Side-chain swaps in a nanobody against an HxlR-type protein

The target is a bacterial HTH hxlR-type domain-containing protein.

Target sequence: MLDQVGDKWSMLILIALAAGPRRFSALARLLPDISKRMLTQTLRGLERDGFVEREVFATKPPSVEYRLSDLGSTLLDPLAQLVRWAERSHPAIRSAQTRFDAAGG

Starting nanobody, numbered sequentially along the chain: QVQLQESGGGLVQAGGSLRLSCTTSGFTSVYSEDSWFRQAPGEEREFVGAIEGLAGLKDYADSVKGRFTISRDNAKNTFYLQMNSLKTEDTAVYYCAKRERVRYGPGSELDQYWGQGTQVTVSS

Modelled complex:
Amino acid sequence: MLDQVGDKWSMLILIALAAGPRRFSALARLLPDISKRMLTQTLRGLERDGFVEREVFATKPPSVEYRLSDLGSTLLDPLAQLVRWAERSHPAIRSAQTRFDAAGG
Amino acid sequence: QVQLQESGGGLVQAGGSLRLSCTTSGFTSVYSEDSWFRQAPGEEREFVGAIEGLAGLKDYADSVKGRFTISRDNAKNTFYLQMNSLKTEDTAVYYCAKRERVRYGPGSELDQYWGQGTQVTVSS
């Protein structure tokens, strides 16, 4: 499980969906460095694991959106805690990097 | 209590630049999206651009891509729209908006909030 939700693209897709449902093209624009193939594969994995749901709307033409499932939304609190920790810790991490680099590594 | 306040609108000549600001307060979620919309008279409100609150992921409407830049200053609780190479068709009331997730887990909800709008007028 950690391998699937812990990878860069899975985490970024979950973050992108945290603010609401999105079409595939919107996810691709939000994540410009992901290939369409990788986006498709990652979305399928998140869907298979029950974190993301695919919805089809009866519009003209039909539209498809991806959204967090109830299970997927339970990941948001742990992720938010990790992000808050990272933001608070950034100055200390930067200081450690500077000391390491000054010592020649 | 959630508030959004736009500033920086005004009159500018075509080819010019303008920077809009949206100051926010009362928001507590890290999972939010800050966005700009615009509405010309007699038209529907149109998406302009957005920045995702956690990772800074950005999206723009095709009509403004390459000319407009959205950015955020979390220390000031403010996000911005830098508008360059302005055209007369950019004339509109610009609204800032914020969407945030107020609950996590089953039954989680997204709320959207709007500012009052600021007029941007681009003269030829």
């Amino acid at each position: 499980m950690l391998d699937q939700v812990g990878d860069k693209w899975s985490m970024l897709i979950l973050i992108a969906l945290a603010a609401g449902p999105r079409r595939f093209s919107a996810l691709a624009r939000l994540l410009p460095d992901i290939s369409k193939r990788m986006l498709t594969q990652t979305l399928r994995g998140l869907e298979r694991d029950g974190f993301v749901e695919r919805e089809v709307f009866a519009t003209k033409p039909p539209s498809v959106e991806y959204r967090l499932s109830d299970l997927g939304s339970t990941l948001l609190d742990p992720l938010a805690q990790l992000v808050r920790w990272a933001e608070r810790s950034h100055p200390a991490i930067r200081s450690a990097q500077t000391r390491f680099d000054a010592a020649g590594g | 209590q959630v508030q959004l306040q736009e500033s920086g609108g005004g009159l500018v000549q075509a080819g010019g630049s303008l920077r809009l600001s949206c100051t926010t307060s009362g928001f507590t979620s890290v999972y939010s999206e800050d966005s700009w919309f615009r509405q010309a008279p007699g038209e529907e409100r149109e998406f302009v651009g957005a920045i995702e609150g956690l990772a800074g992921l950005k999206d723009y409407a095709d009509s403004v891509k390459g000319r407009f830049t959205i950015s955020r200053d979390n220390a000031k609780n403010t996000f911005y729209l830098q508008m360059n190479s302005l055209k007369t068709e950019d004339t509109a009331v610009y609204y800032c908006a914020k969407r945030e997730r107020v609950r996590y887990g089953p039954g989680s909800e997204l709320d959207q909030y709007w500012g009052q709008g600021t007029q941007v007028t681009v003269s030829s």

All structures and binding effects described here are computed predictions, and none has been measured.

What happens when the nanobody's CDR2 takes the swap Asp59Ser? The modelled interface holds about level, so the starting design remains the incumbent, the best so far and the basis for the next round. Asp59 rests against the target's Arg29 and Leu30 and forms a salt bridge with that arginine. Serine keeps the packing but gives up the charge pair, which suggests that this salt bridge adds little.

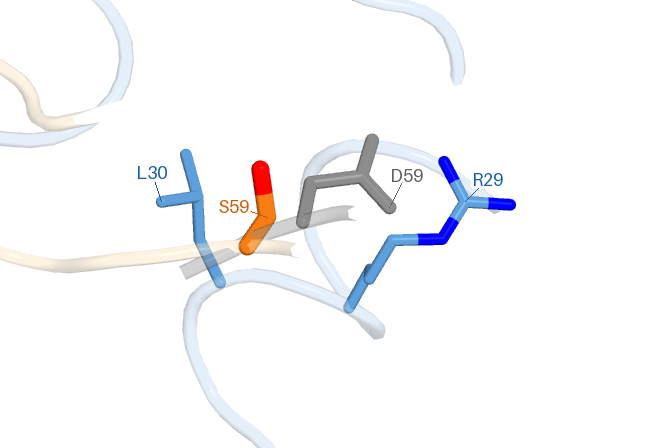
Asp59Ser is shown beside target Arg29 and Leu30, with the old side chain gray, the new one orange and the target's residues blue. In every panel, a dashed line is a polar contact in that particular model; some don't hold up in repeat predictions, and the text doesn't count them.

Does reversing the charge next door, with Lys58Glu, matter? The modelled interface is essentially unchanged, and the incumbent stays. Lysine and glutamate both only graze the target's Arg29 and Leu30, so neither charge seems close enough to the arginine to count.

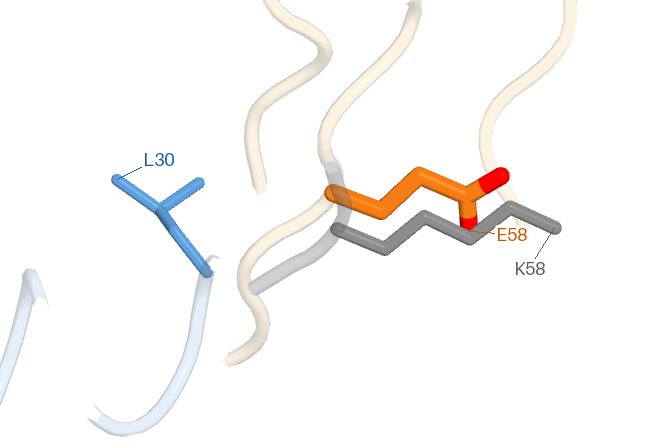
Lys58Glu is shown with target Leu30.

How does a glutamate fare elsewhere in CDR2, as Leu54Glu? The modelled interface deteriorates sharply, and the swap is dropped. Leu54 lies against the target's Ile15 and Val83, hydrophobic residues on helices. The variant cannot be placed reliably on the target, so its contacts are unknown, but burying a carboxylate on a greasy patch would probably cost it water without offering a polar partner.

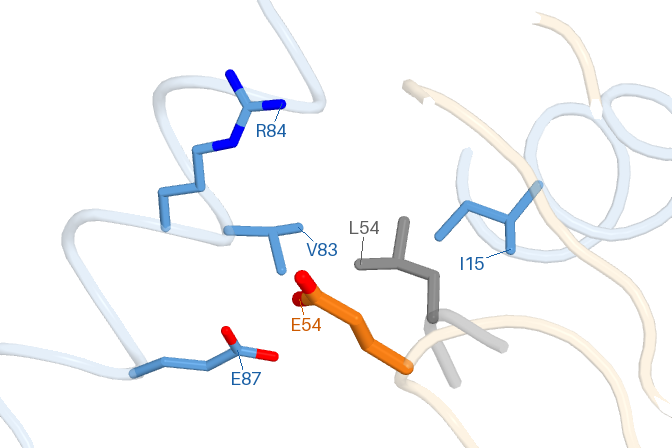
Leu54Glu is laid onto the earlier design's pose, near target Ile15, Val83, Arg84 and Glu87.

What comes of Gly107Ser in CDR3? The modelled interface improves, making this design the incumbent. The contacts do not explain why, since serine, like glycine, merely brushes the target's Asp70. Serine allows fewer backbone conformations and might steady the loop, though that is conjecture.

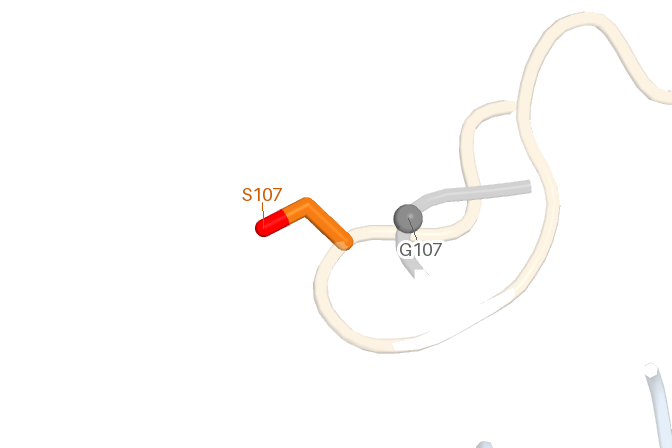
Gly107Ser is shown with no target residue near enough to be drawn.

Can the target tell isomers apart when CDR3 takes Leu110Ile? Apparently so: the modelled interface improves, and Ile110 is carried forward. Either side chain sits against Ala19 and Gly20 in a target loop, and the differences arise elsewhere. The binder's Arg99 gains a hydrogen bond to the backbone of target Pro21 and its Arg101 settles against target Leu76, while its Leu54 loses touch with target Val83. Branching closer to the backbone may subtly reseat CDR3.

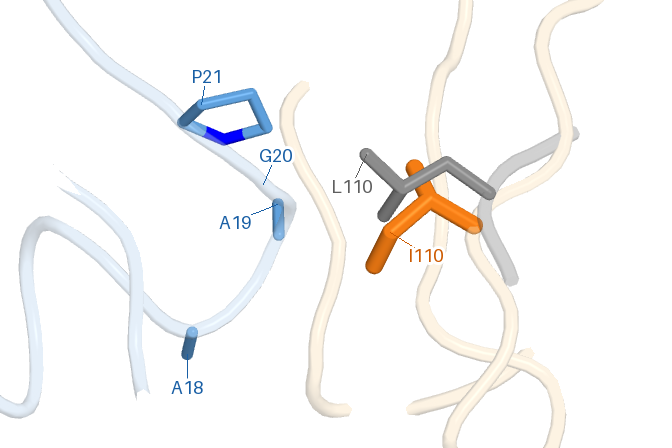
Leu110Ile is shown alongside target Ala18, Ala19, Gly20 and Pro21.

What about a short, neutral side chain in CDR2, with Lys58Thr? This round leaves the modelled interface much as it was, and lysine stays. Threonine has the same glancing contact with target Arg29 and Leu30, so lysine's length appears to contribute little.

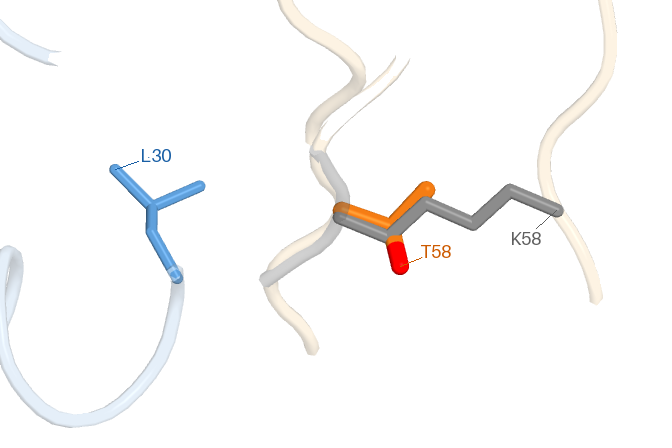
Lys58Thr is shown near target Leu30.

Suppose CDR3 trades a charge for an aromatic ring, through Arg99Phe? The modelled interface deteriorates badly, and the incumbent keeps its arginine. Arg99 lies close to the like charge of target Arg22, but it also hydrogen-bonds to the backbone of target Ala19 and Pro21 and presses against Ala19 and Gly20. Phenylalanine cannot make those bonds and hardly reaches Ala19, and the binder's Ile110 also comes away from target Gly20. The hold on this loop seems to outweigh any repulsion.

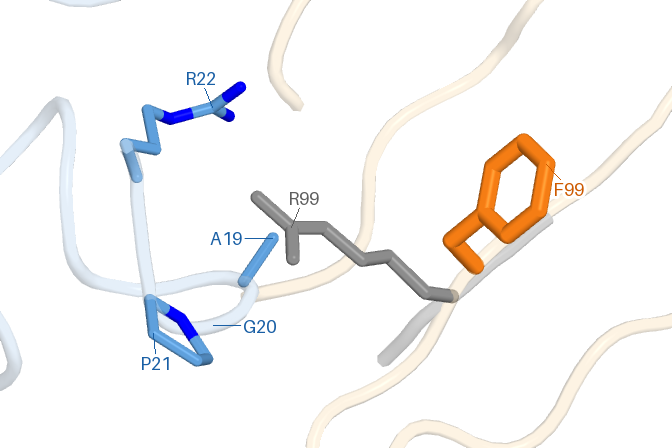
Arg99Phe is shown with target Ala19, Gly20, Pro21 and Arg22.

Would Lys58Met, which keeps a long side chain but removes the charge, make a difference? No appreciable change follows in the modelled interface, and the swap is not kept. Methionine also just skims target Arg29 and Leu30, consistent with a position at the margin of the site.

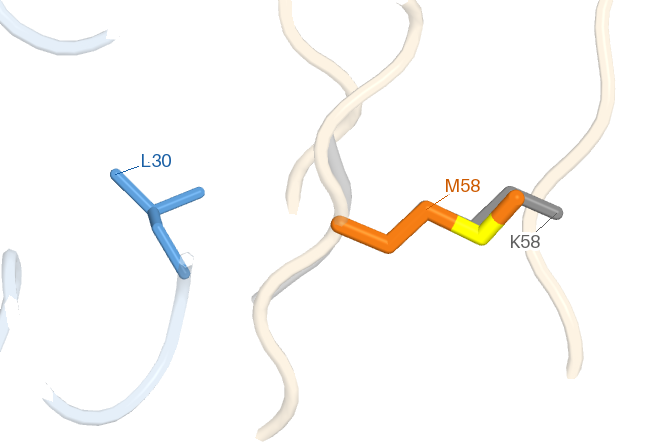
Lys58Met is shown next to target Leu30.

What if two hydrophobic residues grow together, with Val30Leu in CDR1 and Leu54Phe in CDR2? The modelled interface deteriorates, and both swaps are set aside. Val30 has no lasting contact with the target, whereas leucine just reaches its Arg84. Phe54 keeps leucine's contacts with target Ile15 and Ala80 and adds Val83. More contact evidently need not mean a better fit, and this round cannot say which swap is responsible.

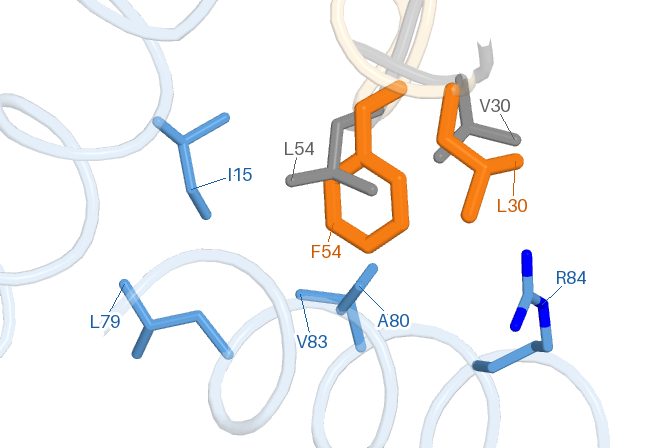
Leu54Phe and Val30Leu are shown with target Ile15, Leu79, Ala80, Val83 and Arg84.

How does the design respond to Ala55Val in CDR2 together with Pro106Gly in CDR3? The modelled interface improves, and both swaps join the incumbent. Ala55 meets only target Ile15, while valine spans Ile15 and Val83. Pro106 lightly touches target Asp70, Ser73 and Thr74, while glycine makes no steady contact.

Around them, the binder's Glu52 comes against target Ile15, its Leu54 regains target Val83, and its Arg103 forms a salt bridge with target Asp77. In exchange, binder Arg101 leaves target Leu76 and binder Gly105 loses its backbone hydrogen bond to target Ser73. Fuller cover of the hydrophobic patch and a freer CDR3 are both plausible causes, and neither swap can claim the gain alone.

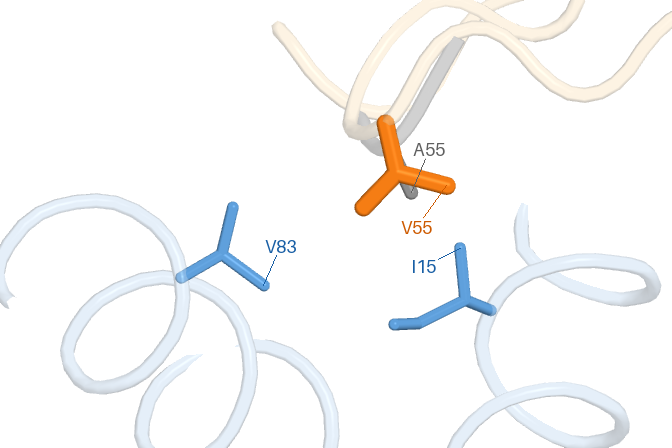
Ala55Val is shown with target Ile15 and Val83.

What does Arg101His do in CDR3? It makes the modelled interface deteriorate steeply, so arginine stays. Arg101 hydrogen-bonds to the backbone of target Leu17 and Ala18, at the end of a helix. Histidine keeps the bond to Ala18 and lies against that residue but loses Leu17, and the binder's Arg99 slips off target Gly20. Carbonyls at a helix end suit a long, positive hydrogen-bond donor, and histidine probably lacks the reach and the charge.

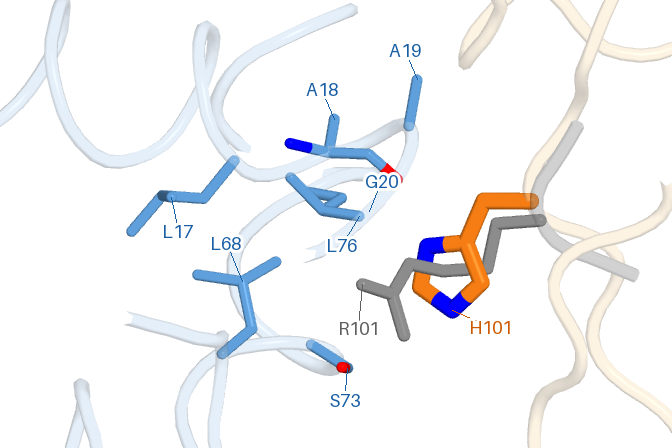
Arg101His is shown among target Leu17, Ala18, Ala19, Gly20, Leu68, Ser73 and Leu76.

And what of another CDR3 arginine, changed by Arg103Lys? The modelled interface is about as good as before, and the incumbent stands. Lysine preserves the salt bridge with target Asp77, although the binder's Glu52 loses contact with target Ile15. Either positive side chain appears to serve here.

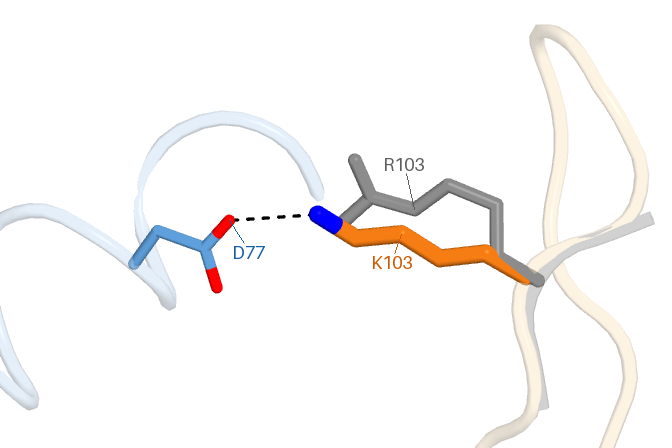
Arg103Lys is shown with target Asp77.

What follows when Leu57Gly removes a CDR2 side chain? A large deterioration of the modelled interface follows, and leucine is retained. Leu57 nestles against target Ala16, Leu30 and Leu31, whereas glycine keeps only a trace of contact with Leu30, probably leaving a hydrophobic surface uncovered.

Other contacts shift too. The binder's Tyr31 trades its hydrogen bonds with target Asp77 for bonding to the backbone of target Ala80, and its Glu52 leaves target Ile15. New packing of binder Val30 against target Arg84, and of binder Arg101 against target Leu76, does not make up the loss.

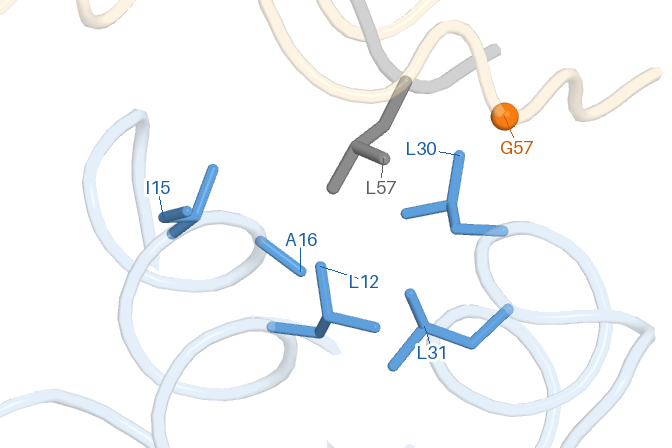
Leu57Gly is shown with target Leu12, Ile15, Ala16, Leu30 and Leu31.

How do Ser108Tyr and Ile110Met fare together in CDR3? With this pair the modelled interface deteriorates, and neither is adopted. Tyrosine leans on target Ser73, which serine scarcely reaches, and methionine covers target Ala19 and Gly20 as isoleucine does. The binder's Arg101 gains a hydrogen bond to target Ser73, but its Arg103 loses the salt bridge with target Asp77. That loss may contribute, though it cannot be assigned to either swap.

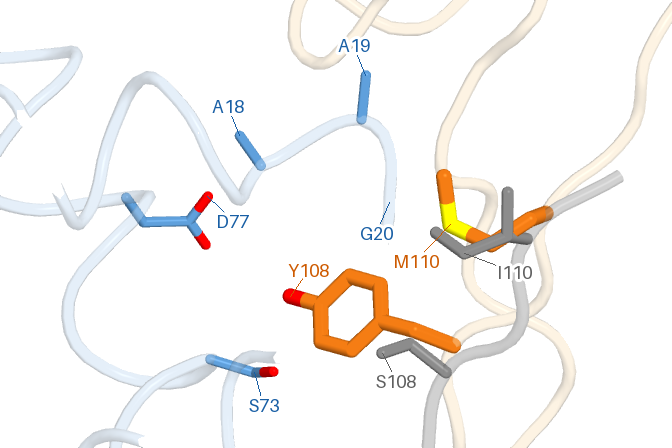
Ile110Met and Ser108Tyr are shown with target Ala18, Ala19, Gly20, Ser73 and Asp77.

What does Leu54Phe do on its own? The modelled interface deteriorates, leaving the incumbent in place. The ring meets the same target residues as leucine, Ile15, Ala80 and Val83, but its neighbours lose out: binder Glu52 parts from Ile15 and binder Val55 from Val83. The likely reading is that phenylalanine crowds a patch that smaller side chains can share.

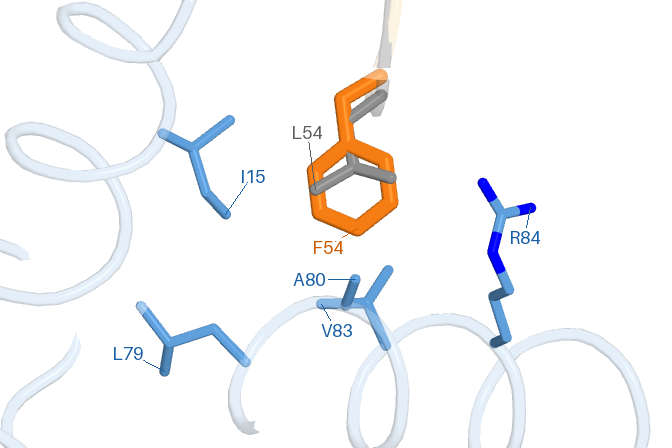
Leu54Phe is shown beside target Ile15, Leu79, Ala80, Val83 and Arg84.

Where does Glu33Asp in CDR1, combined with Leu54Trp in CDR2, lead? It leads to a deterioration of the modelled interface, and both swaps are discarded. Aspartate keeps glutamate's salt bridge with target Arg22 and adds contact with target Ala19, while binder Arg101 picks up target Leu68. Tryptophan holds target Ile15 and Ala80, but both it and binder Val55 lose target Val83. Crowding at position 54 would fit the phenylalanine result, although a cost from Glu33Asp cannot be excluded.

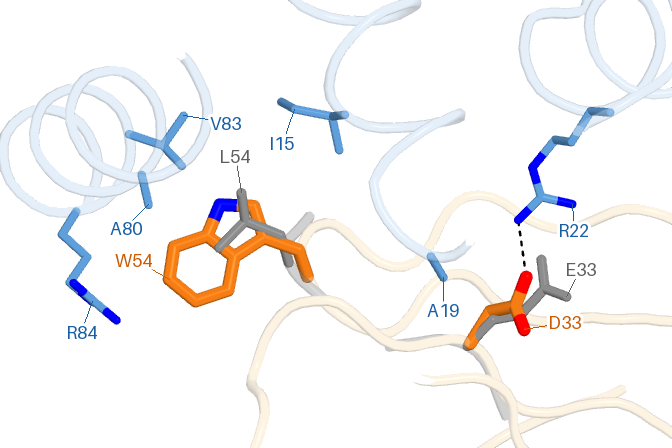
Leu54Trp and Glu33Asp are shown with target Ile15, Ala19, Arg22, Ala80, Val83 and Arg84.

What happens with Leu54Tyr and Lys58Trp, both in CDR2? The modelled interface deteriorates severely, and the incumbent is unchanged. Beforehand, Leu54 covers target Ile15, Ala80 and Val83, and Lys58 grazes target Arg29 and Leu30. Afterwards no dependable binding arrangement emerges, so there are no new contacts to read. Tyrosine may share the difficulty of the other rings at position 54, but the tryptophan is bulkier than anything else tried at 58 and could also be to blame.

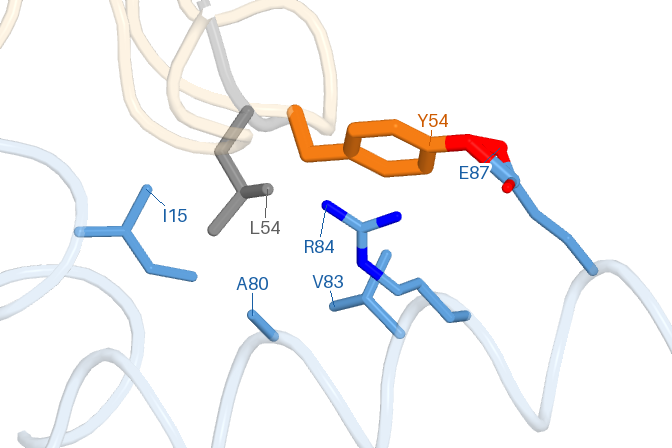
Leu54Tyr is shown with target Ile15, Ala80, Val83, Arg84 and Glu87.

What is the net effect of Val30Glu in CDR1 and Val55Ala in CDR2? The modelled interface comes out roughly even, and the incumbent keeps both valines. Glu30 forms a salt bridge with target Arg84 where valine has no stable partner. Ala55 gives up target Val83 and only brushes Ile15, while binder Arg101 gains contact with target Leu68. The new charge pair may offset the lost packing, or both effects may simply be small.

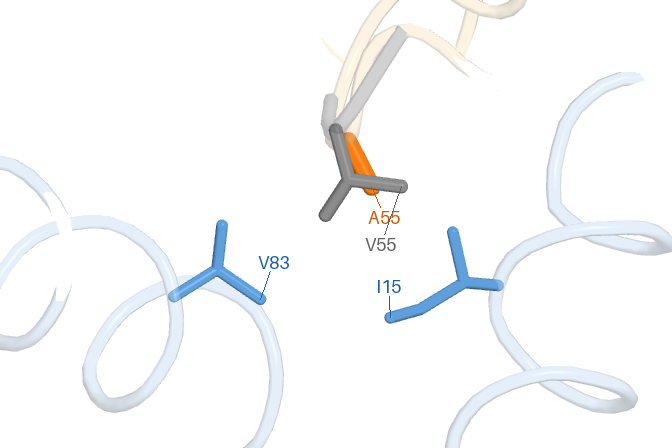
Val55Ala is shown with target Ile15 and Val83.

The best design overall therefore carries Ala55Val, Pro106Gly, Gly107Ser and Leu110Ile. Its modelled interface is greatly improved over that of the starting nanobody, and is predicted with moderate confidence.

Final nanobody sequence: QVQLQESGGGLVQAGGSLRLSCTTSGFTSVYSEDSWFRQAPGEEREFVGAIEGLVGLKDYADSVKGRFTISRDNAKNTFYLQMNSLKTEDTAVYYCAKRERVRYGGSSEIDQYWGQGTQVTVSS

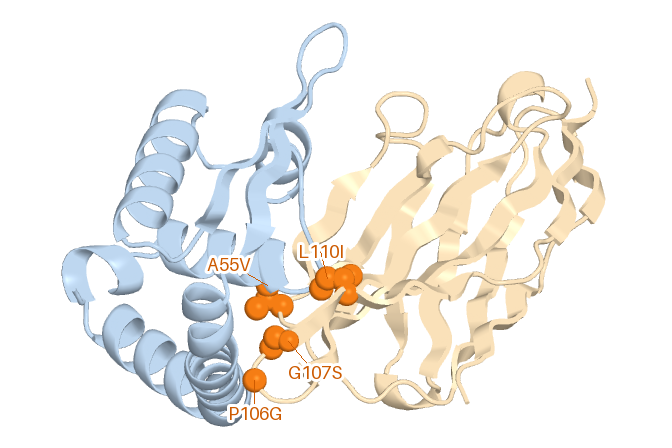
The whole final complex is shown with the target pale blue, the binder pale orange and the side chains that differ from the start as orange spheres.

So what does this target want from a binder? In CDR2, the predictions favor medium-sized aliphatic side chains: Leu54 and Val55 over the target patch formed by Ile15, Ala80 and Val83, and Leu57 against target Ala16, Leu30 and Leu31. In CDR3, they favor arginines at 99 and 101, which donate hydrogen bonds to the target backbone between Leu17 and Pro21, with isoleucine at 110 against the same stretch. Serine is preferred to glycine at 107 for reasons the contacts do not reveal, and the gain from Val55 and Gly106 is established only for the pair.

The modelled interface also includes binder Tyr31 against target Ala18, Leu76 and Ala80, an acidic residue at 33 facing target Arg22, and arginine or lysine at 103 facing target Asp77, though no swap directly tests doing without them. There is more latitude at binder position 58, which accepts glutamate, threonine or methionine, and at 59, which accepts serine. The predictions argue against a negative charge or an aromatic ring at 54, against stripping the side chain from 57, and against trading the long arginines at 99 and 101 for rings.